# Shaping a minibinder for a Methanobacteriaceae N-acetyltransferase

A tryptophan sits in a helix of our target, an N-acetyltransferase family protein from Methanobacteriaceae, and around it lies a patchwork of greasy, polar and charged side chains. What should a 63-residue minibinder offer such a surface? All structures here are computed, and every binding outcome is judged from those models, with nothing measured.

Target sequence: MKLEIRKMKPDDRNQVSKIYDEGTDTGNANFEVTLPPWDEWIQKQVPGCSIVAIKSGDIIGWGSLAIYSEREVYNGVVEDSVYVIKQYRRKGVGNILLEKLIELSKEKSIWTLQARIFPENGESIALHRKHAFRTVGTHERLGKMDNQRRDVTVLERRSKEVRL

Starting binder: NLRRKMKRALQLLKGYPEEYGLKEFKGMLSKKTFKRIIELAEKYADESDRKLIEQAKKVLAED

Predicted structure:
């Protein structure tokens, strides 16, 4: 499969939002059914660490690194998100996106990546574990979605290269 | 806290232009939000950041 991976551009916003809104089977645990307003979302991302996967001119997946906290004590800690449209799942797109995000994280002196994933999303958990994330644990009934509290599994990857 | 927001705004203004250029970064945001980021970043910036702030203000004004 020939994929183009490139940095996200302003003109990508509608396709990125649509992919987010269509489902979170391969994404982080999100309790919002739609992407936050674009201006708010952009301000939470690590500059230079939002990417898209393109097949035949269409965005079929995307990934981004978001800051964990504005508090300085958490500098270098981020959350990764990876989304792939249903038609292209289990075909290596998520792997390529996550590999690229890990590469970009090293360039930005990020030493810890976290992922928060619904436990039912076995594909996303497997993807992250394949890339040296370890399961930290599962928060029981952490957030409310559709009038029910959902469990959230946390995974983390500690960089072996960026530990100063 | 307002100081953290000012610091974050400066980080954004430094980070995105190095990767995308100032005009592309502005294009990712509404004009109101881009203006607010410049205002916050300016309050946190020191002399070494003055050229960046001035360039960002020029880009804001070019619409």
């Amino acid at each position: 499969m020939k994929l183009e991976i490139r940095k996200m551009k302003p003109d990508d916003r509608n396709q990125v939002s649509k992919i987010y809104d269509e489902g979170t089977d391969t994404g982080n645990a999100n309790f919002e059914v739609t992407l936050p307003p674009w201006d708010e979302w952009i301000q939470k991302q690590v500059p230079g660490c939002s990417i898209v996967a393109i097949k035949s001119g269409d965005i079929i997946g995307w990934g981004s690194l978001a800051i964990y906290s504005e508090r300085e004590v958490y500098n270098g800690v981020v959350e990764d998100s990876v989304y792939v449209i249903k038609q292209y799942r289990r075909k290596g797109v998520g792997n390529i996106l996550l590999e690229k995000l890990i590469e970009l994280s090293k360039e930005k002196s990020i030493w810890t990546l976290q992922a928060r994933i619904f436990p039912e999303n076995g594909e996303s958990i497997a993807l992250h574990r394949k890339h040296a994330f370890r399961t930290v644990g599962t928060h029981e009934r952490l957030g409310k979605m559709d009038n029910q509290r959902r469990d959230v599994t946390v995974l983390e990857r500690r960089s072996k290269e960026v530990r100063l | 806290n307002l100081r953290r927001k000012m610091k974050r705004a400066l980080q954004l203004l430094k980070g995105y232009p190095e990767e995308y250029g100032l005009k592309e970064f502005k294009g990712m945001l509404s004009k109101k939000t881009f203006k607010r980021i410049i205002e916050l970043a300016e309050k946190y910036a020191d002399e070494s950041d003055r050229k960046l702030i001035e360039q960002a203000k020029k880009v804001l004004a070019e619409d």

Each round makes changes to the working design, the best binder so far, and is compared with it.

## Round 1: E19S

Is E19S expected to keep, gain or lose binding? Prediction: likely to gain it.

In binder helix 2, E19 forms salt bridges with target K7 and K108 and rests against G48. Serine holds no lasting contact, while binder M28 newly reaches target M8. Exposed salt bridges often earn little, and giving these up may let the binder settle better. E19S joins the working design.

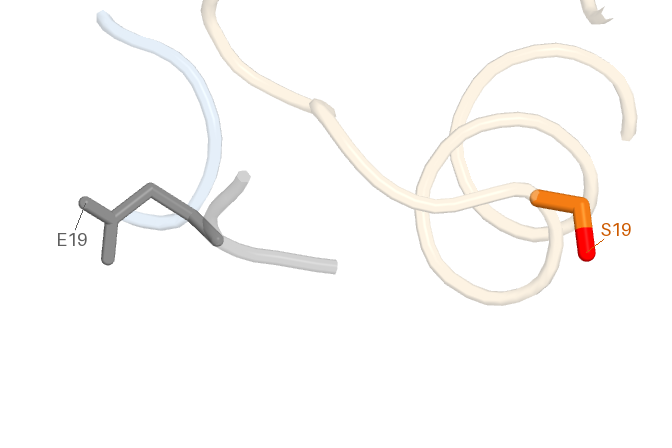
E19S, with the old binder overlaid on the new pose, the old side chain gray and the new one orange; target residues, blue in these close-ups, are too distant to appear. Throughout, dashed lines are the polar contacts of just the one model drawn; only those that persist from model to model count as bonds in the text.

## Round 2: G15L

Does predicted binding survive G15L intact? Prediction: no, it weakens.

G15, in binder helix 1, only grazes target P47 and K108, whereas leucine presses against P47 and I67. Binder R8 gains a salt bridge to target E70 but loses its hydrogen bond to the Q43 backbone, and binder K7 loses its salt bridge to target E72. The added bulk may displace the helix. Glycine stays.

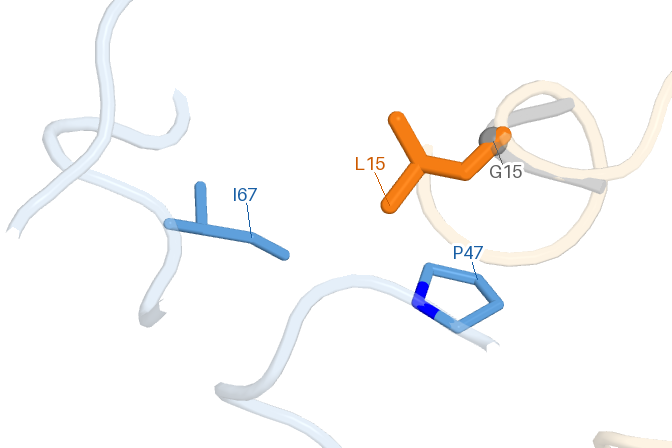
G15L beside target P47 and I67, with the old binder overlaid on the new pose.

## Round 3: R4I/M28I

Does R4I/M28I weaken modelled binding? Prediction: yes, greatly.

In binder helix 1, I4 lies against target E70 and R71, removing the clash of charges between R4 and R71. In helix 2, M28 spans target M8, K9, P10 and I42 and makes a backbone hydrogen bond to W38, but I28 retains only P10 and I42. Binder L29 also loses I42. Short, branched isoleucine may fill this patch poorly, though the pairing leaves the cause uncertain. We keep neither change.

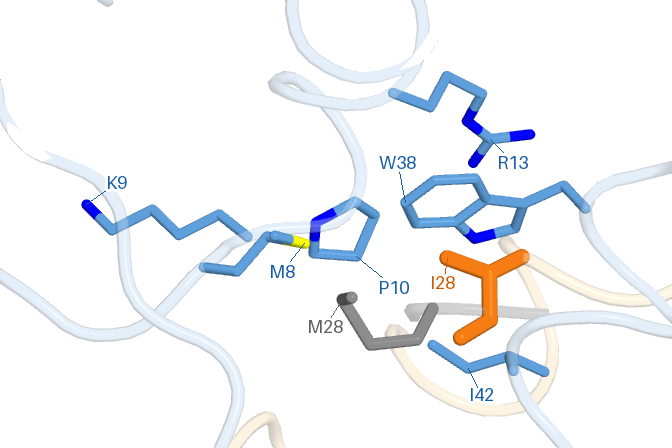
M28I among target M8, K9, P10, W38 and I42.

## Round 4: Y16Q/T33R

What should we expect of binding with Y16Q/T33R? Prediction: a large loss.

Binder loop residue Y16 rests on target P47 and hydrogen-bonds to the G48 backbone, while T33, in helix 3, hydrogen-bonds to target D39. The variant cannot be placed reliably, so we have no new contacts to read. Losing the ring or crowding D39 could be responsible. Both changes are dropped.

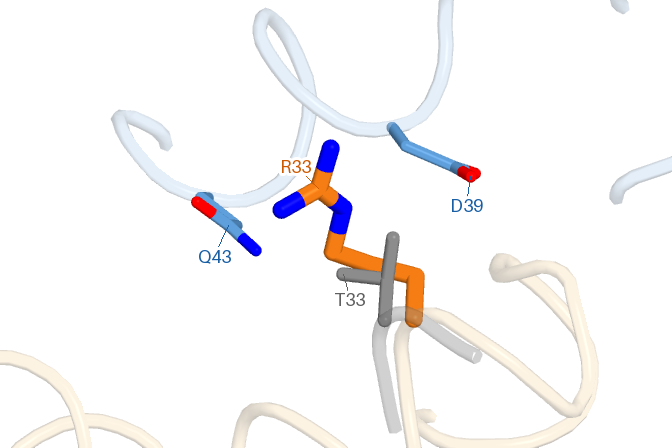
T33R with target D39 and Q43.

## Round 5: K7F/G27Y

Does binding come through K7F/G27Y intact in the model? Prediction: no, it declines.

F7, in binder helix 1, touches target E72 but cannot replace the lysine's salt bridge. In helix 2, Y27 merely brushes target P10, as glycine does, and neighbouring M28 loses target M8 and K9. Either ring could be the trouble, and neither is kept.

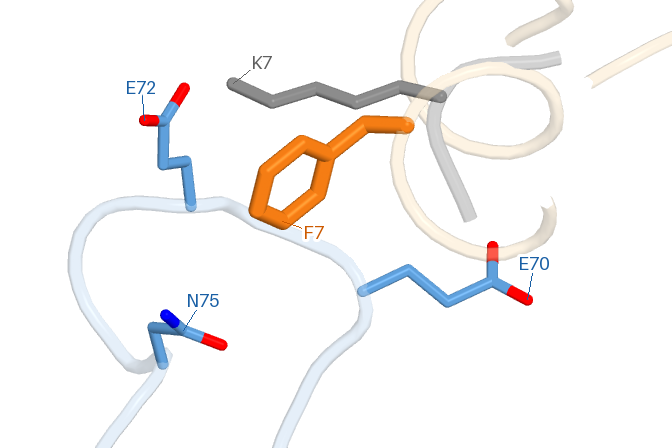
K7F near target E70, E72 and N75.

## Round 6: L29F

Is L29F expected to weaken binding? Prediction: yes, severely.

L29, in the loop after binder helix 2, nestles against target D39 and I42. With phenylalanine, no dependable complex emerges. The ring is just as greasy, so its size and shape are the likelier problem. Leucine stays.

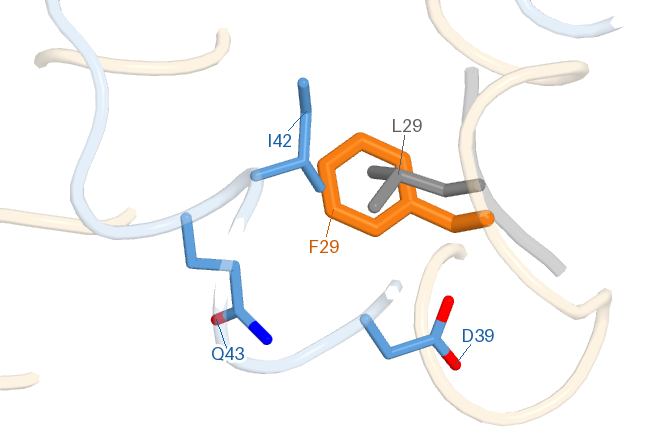
L29F with target D39, I42 and Q43.

## Round 7: F25I/L29I

Should F25I/L29I keep, gain or lose binding? Prediction: likely to lose some.

Binder position 25, in helix 2, skims target I42 with either side chain, and I29 keeps leucine's partners, D39 and I42. Farther off, binder R4 gains a salt bridge to target E70, and binder Y16 slides from target P47 to V46. This suggests a shifted fit without revealing which change causes it. We discard the pair.

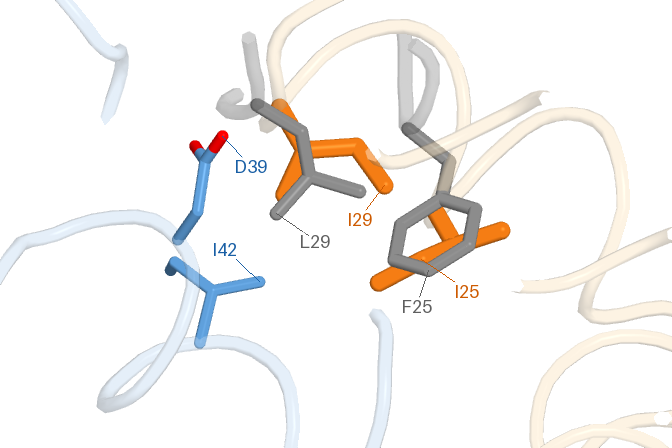
F25I/L29I beside target D39 and I42.

## Round 8: G27W/S30R

Does predicted binding withstand G27W/S30R? Prediction: no, it falls.

Binder W27 now leans on target P10. In the binder's loop, R30 keeps the backbone hydrogen bond to target D39 and trades serine's side-chain hydrogen bond for a salt bridge. Yet binder M28 loses target M8, as in round 5, hinting that bulk at 27 disturbs its neighbour. Neither change is carried forward.

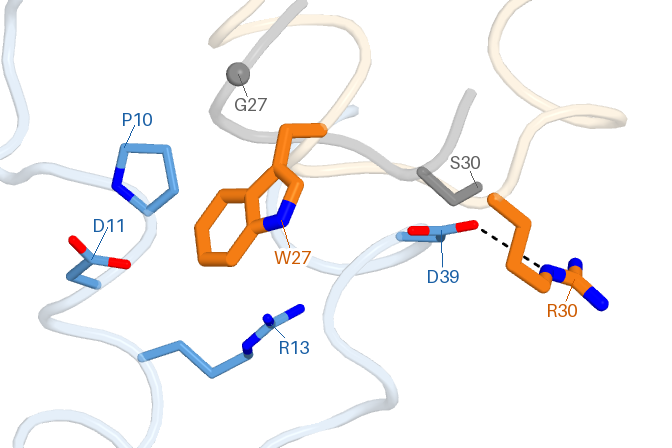
G27W/S30R with target P10, D11, R13 and D39.

## Round 9: M28F

Does M28F weaken modelled binding? Prediction: no, it strengthens it.

Binder F28 preserves methionine's contacts with target M8, K9, P10 and I42, along with the backbone hydrogen bond to W38. It also settles against the tryptophan itself. A broad, flat ring seems to fill this largely hydrophobic patch more completely than a flexible chain. M28F enters the working design.

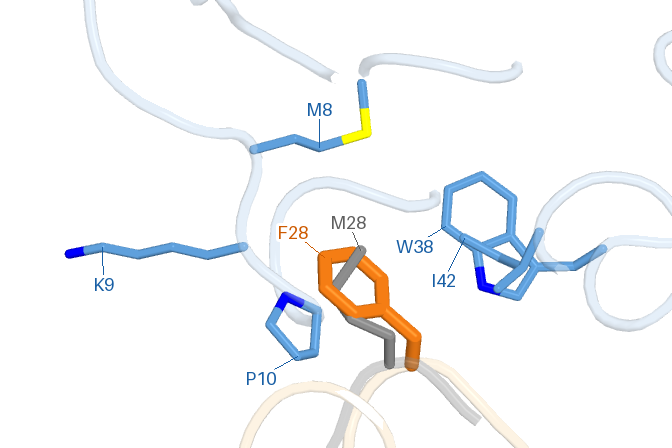
M28F among target M8, K9, P10, W38 and I42.

## Round 10: L12F

Which way is binding expected to go with L12F? Prediction: sharply down.

L12, in binder helix 1, rests against target Q43, and phenylalanine reaches P47 too. However, binder R8 loses its hydrogen bond to the target Q45 backbone, binder F28 its bond to W38, and binder L29 its contact with I42. The ring may wedge the partners apart. We keep leucine.

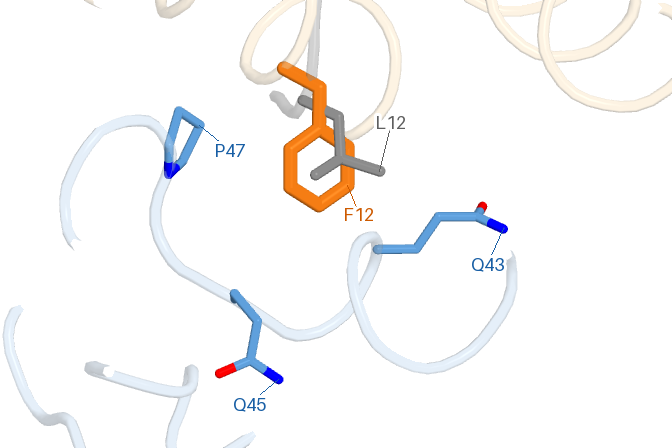
L12F beside target Q43, Q45 and P47.

## Round 11: R4D/Q55E

Does computed binding survive R4D/Q55E intact? Prediction: no, it weakens.

Binder position 4 hardly reaches target E70 and R71 before or after, and position 55, in helix 4, has no lasting target contact either way. The contacts do not explain this result. Both changes are set aside.

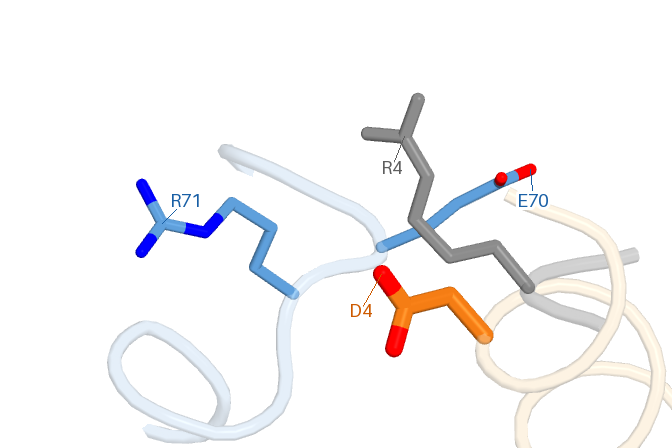
R4D near target E70 and R71.

## Round 12: R8G/I37T

Is R8G/I37T expected to weaken binding? Prediction: yes, drastically.

From binder helix 1, R8 hydrogen-bonds to the backbone of target Q43 and Q45 and lies along I67. From helix 3, I37 covers target Q43. The variant has no trustworthy placement. Glycine removes the arginine's bonds and may loosen the helix, while threonine offers less greasy surface; we cannot divide the blame. Neither is retained.

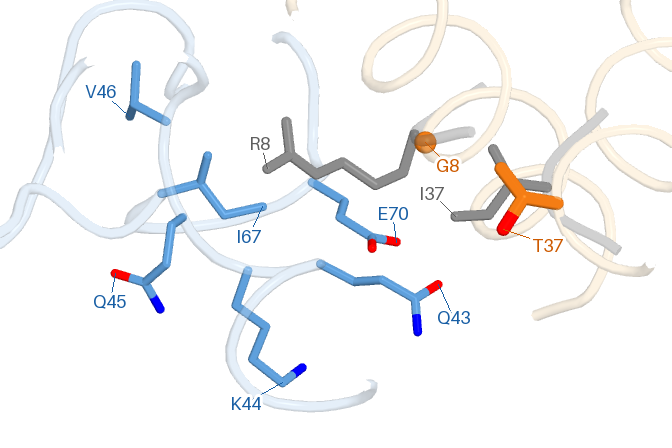
R8G/I37T with target Q43, K44, Q45, V46, I67 and E70.

## Round 13: L29I

Is L29I by itself expected to keep, gain or lose binding? Prediction: likely to lose some.

Binder I29 touches target D39 and I42 just as leucine does, so the partners alone explain nothing. Branching next to the backbone may suit this loop less well, which could also contribute to round 7. L29 remains.

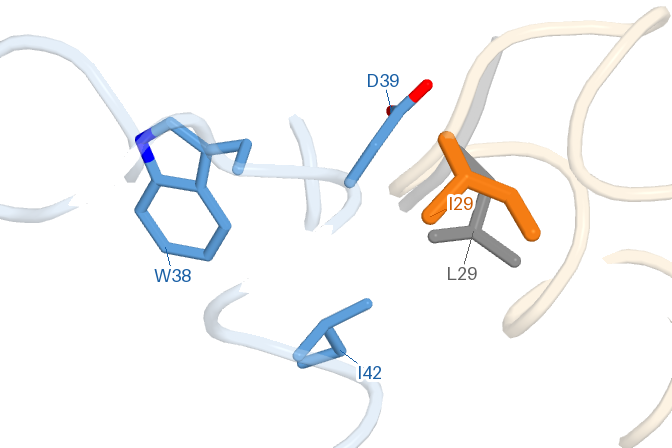
L29I beside target W38, D39 and I42.

## Round 14: G15M

Does modelled binding hold up under G15M? Prediction: no, it drops.

Methionine turns binder G15's glancing touch on target P47 into a firm contact, with no evident loss elsewhere. Since leucine also fares worse, we can infer that this spot favors glycine's small size or backbone freedom. G15 remains.

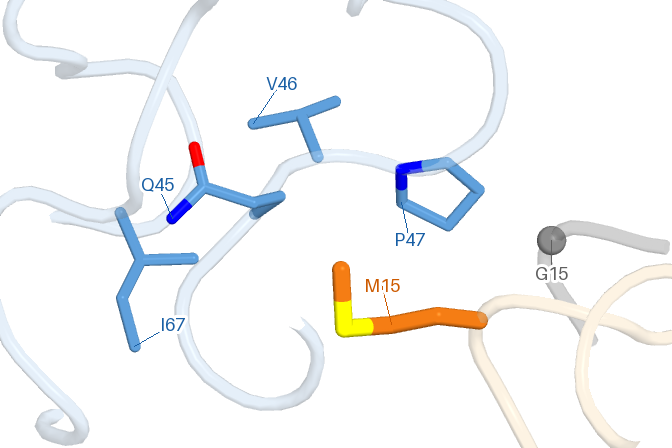
G15M near target Q45, V46, P47 and I67.

## Round 15: L29K

Does L29K weaken predicted binding? Prediction: yes, by a wide margin.

We might imagine binder K29 pairing with target D39, but the model finds no convincing arrangement. Leucine also covers target I42, where a charge would be a poor substitute. With phenylalanine and isoleucine faring worse too, both shape and greasiness seem to matter. The change is rejected.

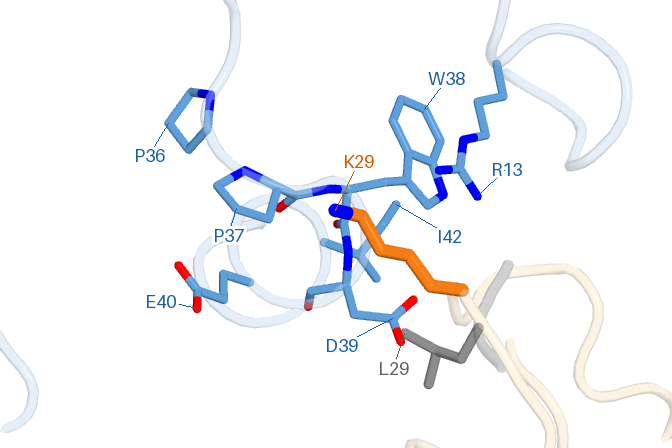
L29K overlaid on the earlier design's pose, near target W38, D39, E40 and I42.

## Round 16: K7R/Y20Q

What is expected of binding with K7R/Y20Q? Prediction: a gain.

Binder K7's salt bridge with target E72 gives way to an arginine that lies along E72 and hydrogen-bonds to the E70 backbone. Position 20, in binder helix 2, holds no lasting contact as tyrosine or glutamine. Arginine's reach is a plausible explanation, but neither change is tested alone. Both join the working design.

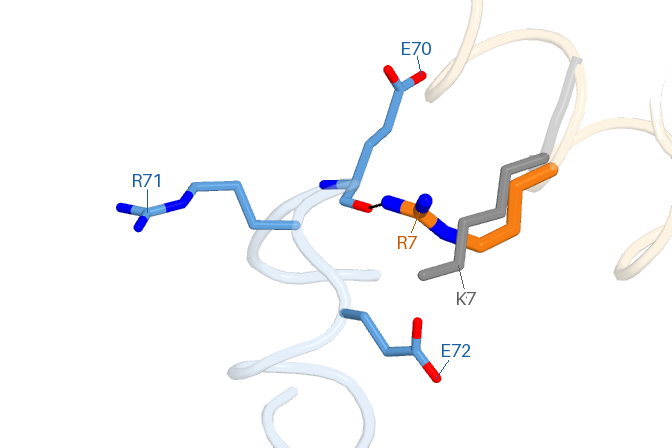
K7R beside target E70, R71 and E72.

## Round 17: R4D/K58R

Does computed binding survive R4D/K58R intact? Prediction: yes, essentially intact.

Binder D4 touches target E70 and R71, ending the like-charge encounter between R4 and R71 but forming no salt bridge. Position 58, in binder helix 4, has no persistent target contact either way. Aspartate may simply exchange one unwelcome neighbour, R71, for another, E70. The working design stands.

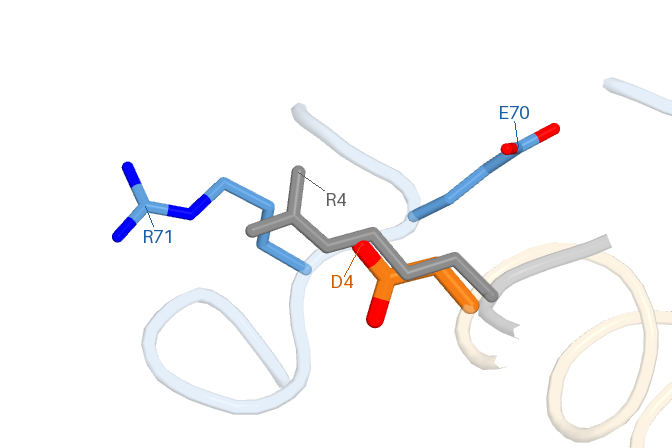
R4D beside target E70 and R71.

## Round 18: R4Q/R7L

Is R4Q/R7L expected to weaken binding? Prediction: yes, it does.

Binder Q4 stays against target R71 without the charge clash. Binder L7 still touches target E72 but loses the hydrogen bond to the E70 backbone. Together with round 5, this suggests that position 7 suits a positively charged hydrogen-bond donor, although both rounds involve a second change. We keep the arginines.

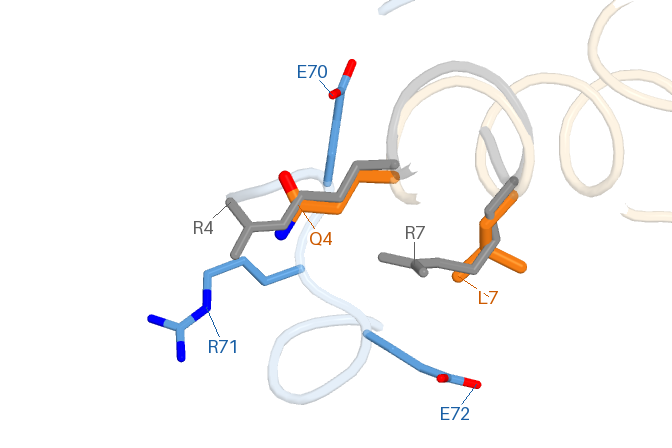
R4Q/R7L with target E70, R71 and E72.

## Round 19: N1S/R4D

Should N1S/R4D keep, gain or lose binding? Prediction: likely to keep it.

The binder's first residue has no lasting target contact as asparagine or serine, and D4 again meets target E70 and R71. As in round 17, removing the charge clash brings no clear benefit, and the working design is unchanged.

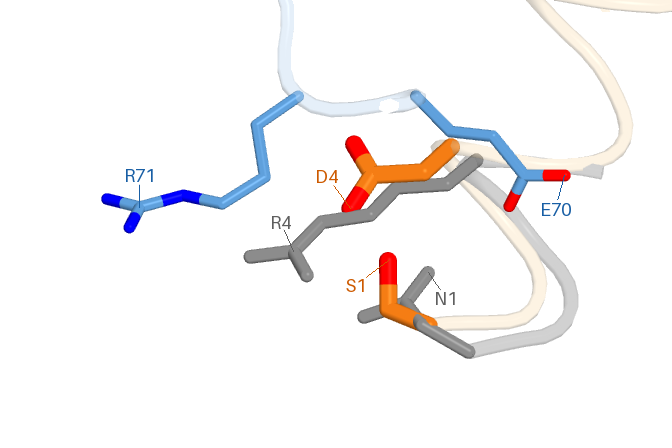
N1S/R4D, with target E70 and R71 drawn.

## What does this target want?

The best design comes from round 16 and carries K7R/E19S/Y20Q/M28F. Its interface is confidently modelled, and its predicted binding is far better than the starting binder's.

Final binder: NLRRKMRRALQLLKGYPESQGLKEFKGFLSKKTFKRIIELAEKYADESDRKLIEQAKKVLAED

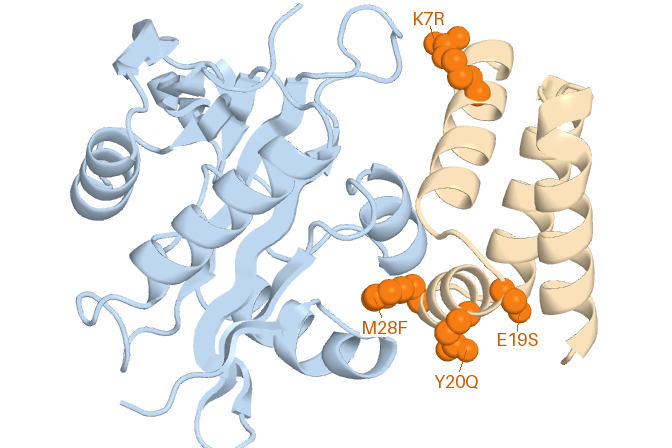
The whole final complex, with the target pale blue, the binder pale orange and the side chains that differ from the start as orange spheres.

The predictions favor an aromatic ring at binder position 28, filling the patch formed by target M8, K9, P10, W38 and I42. Beside it, they favor leucine at 29 over a ring, a differently branched chain or a charge. Small hydroxyl side chains at binder 30 and 33 bond to target D39, while binder L12 and I37 flank target Q43 and binder Y16 rests on target P47. Binder arginines at 8 and 7 reach the target backbone, the first at Q43 and Q45, the second at E70. Support for positions 7, 8, 16, 30, 33 and 37 comes only from paired changes, so it is less certain.

The predictions also favor serine over glutamate at binder 19, and show no benefit from relieving the charge clash at 4. They argue against added bulk at 12, 15 and probably 27. On this surface, a larger side chain earns its place when it adds contact while its neighbours keep theirs, and even that is no guarantee.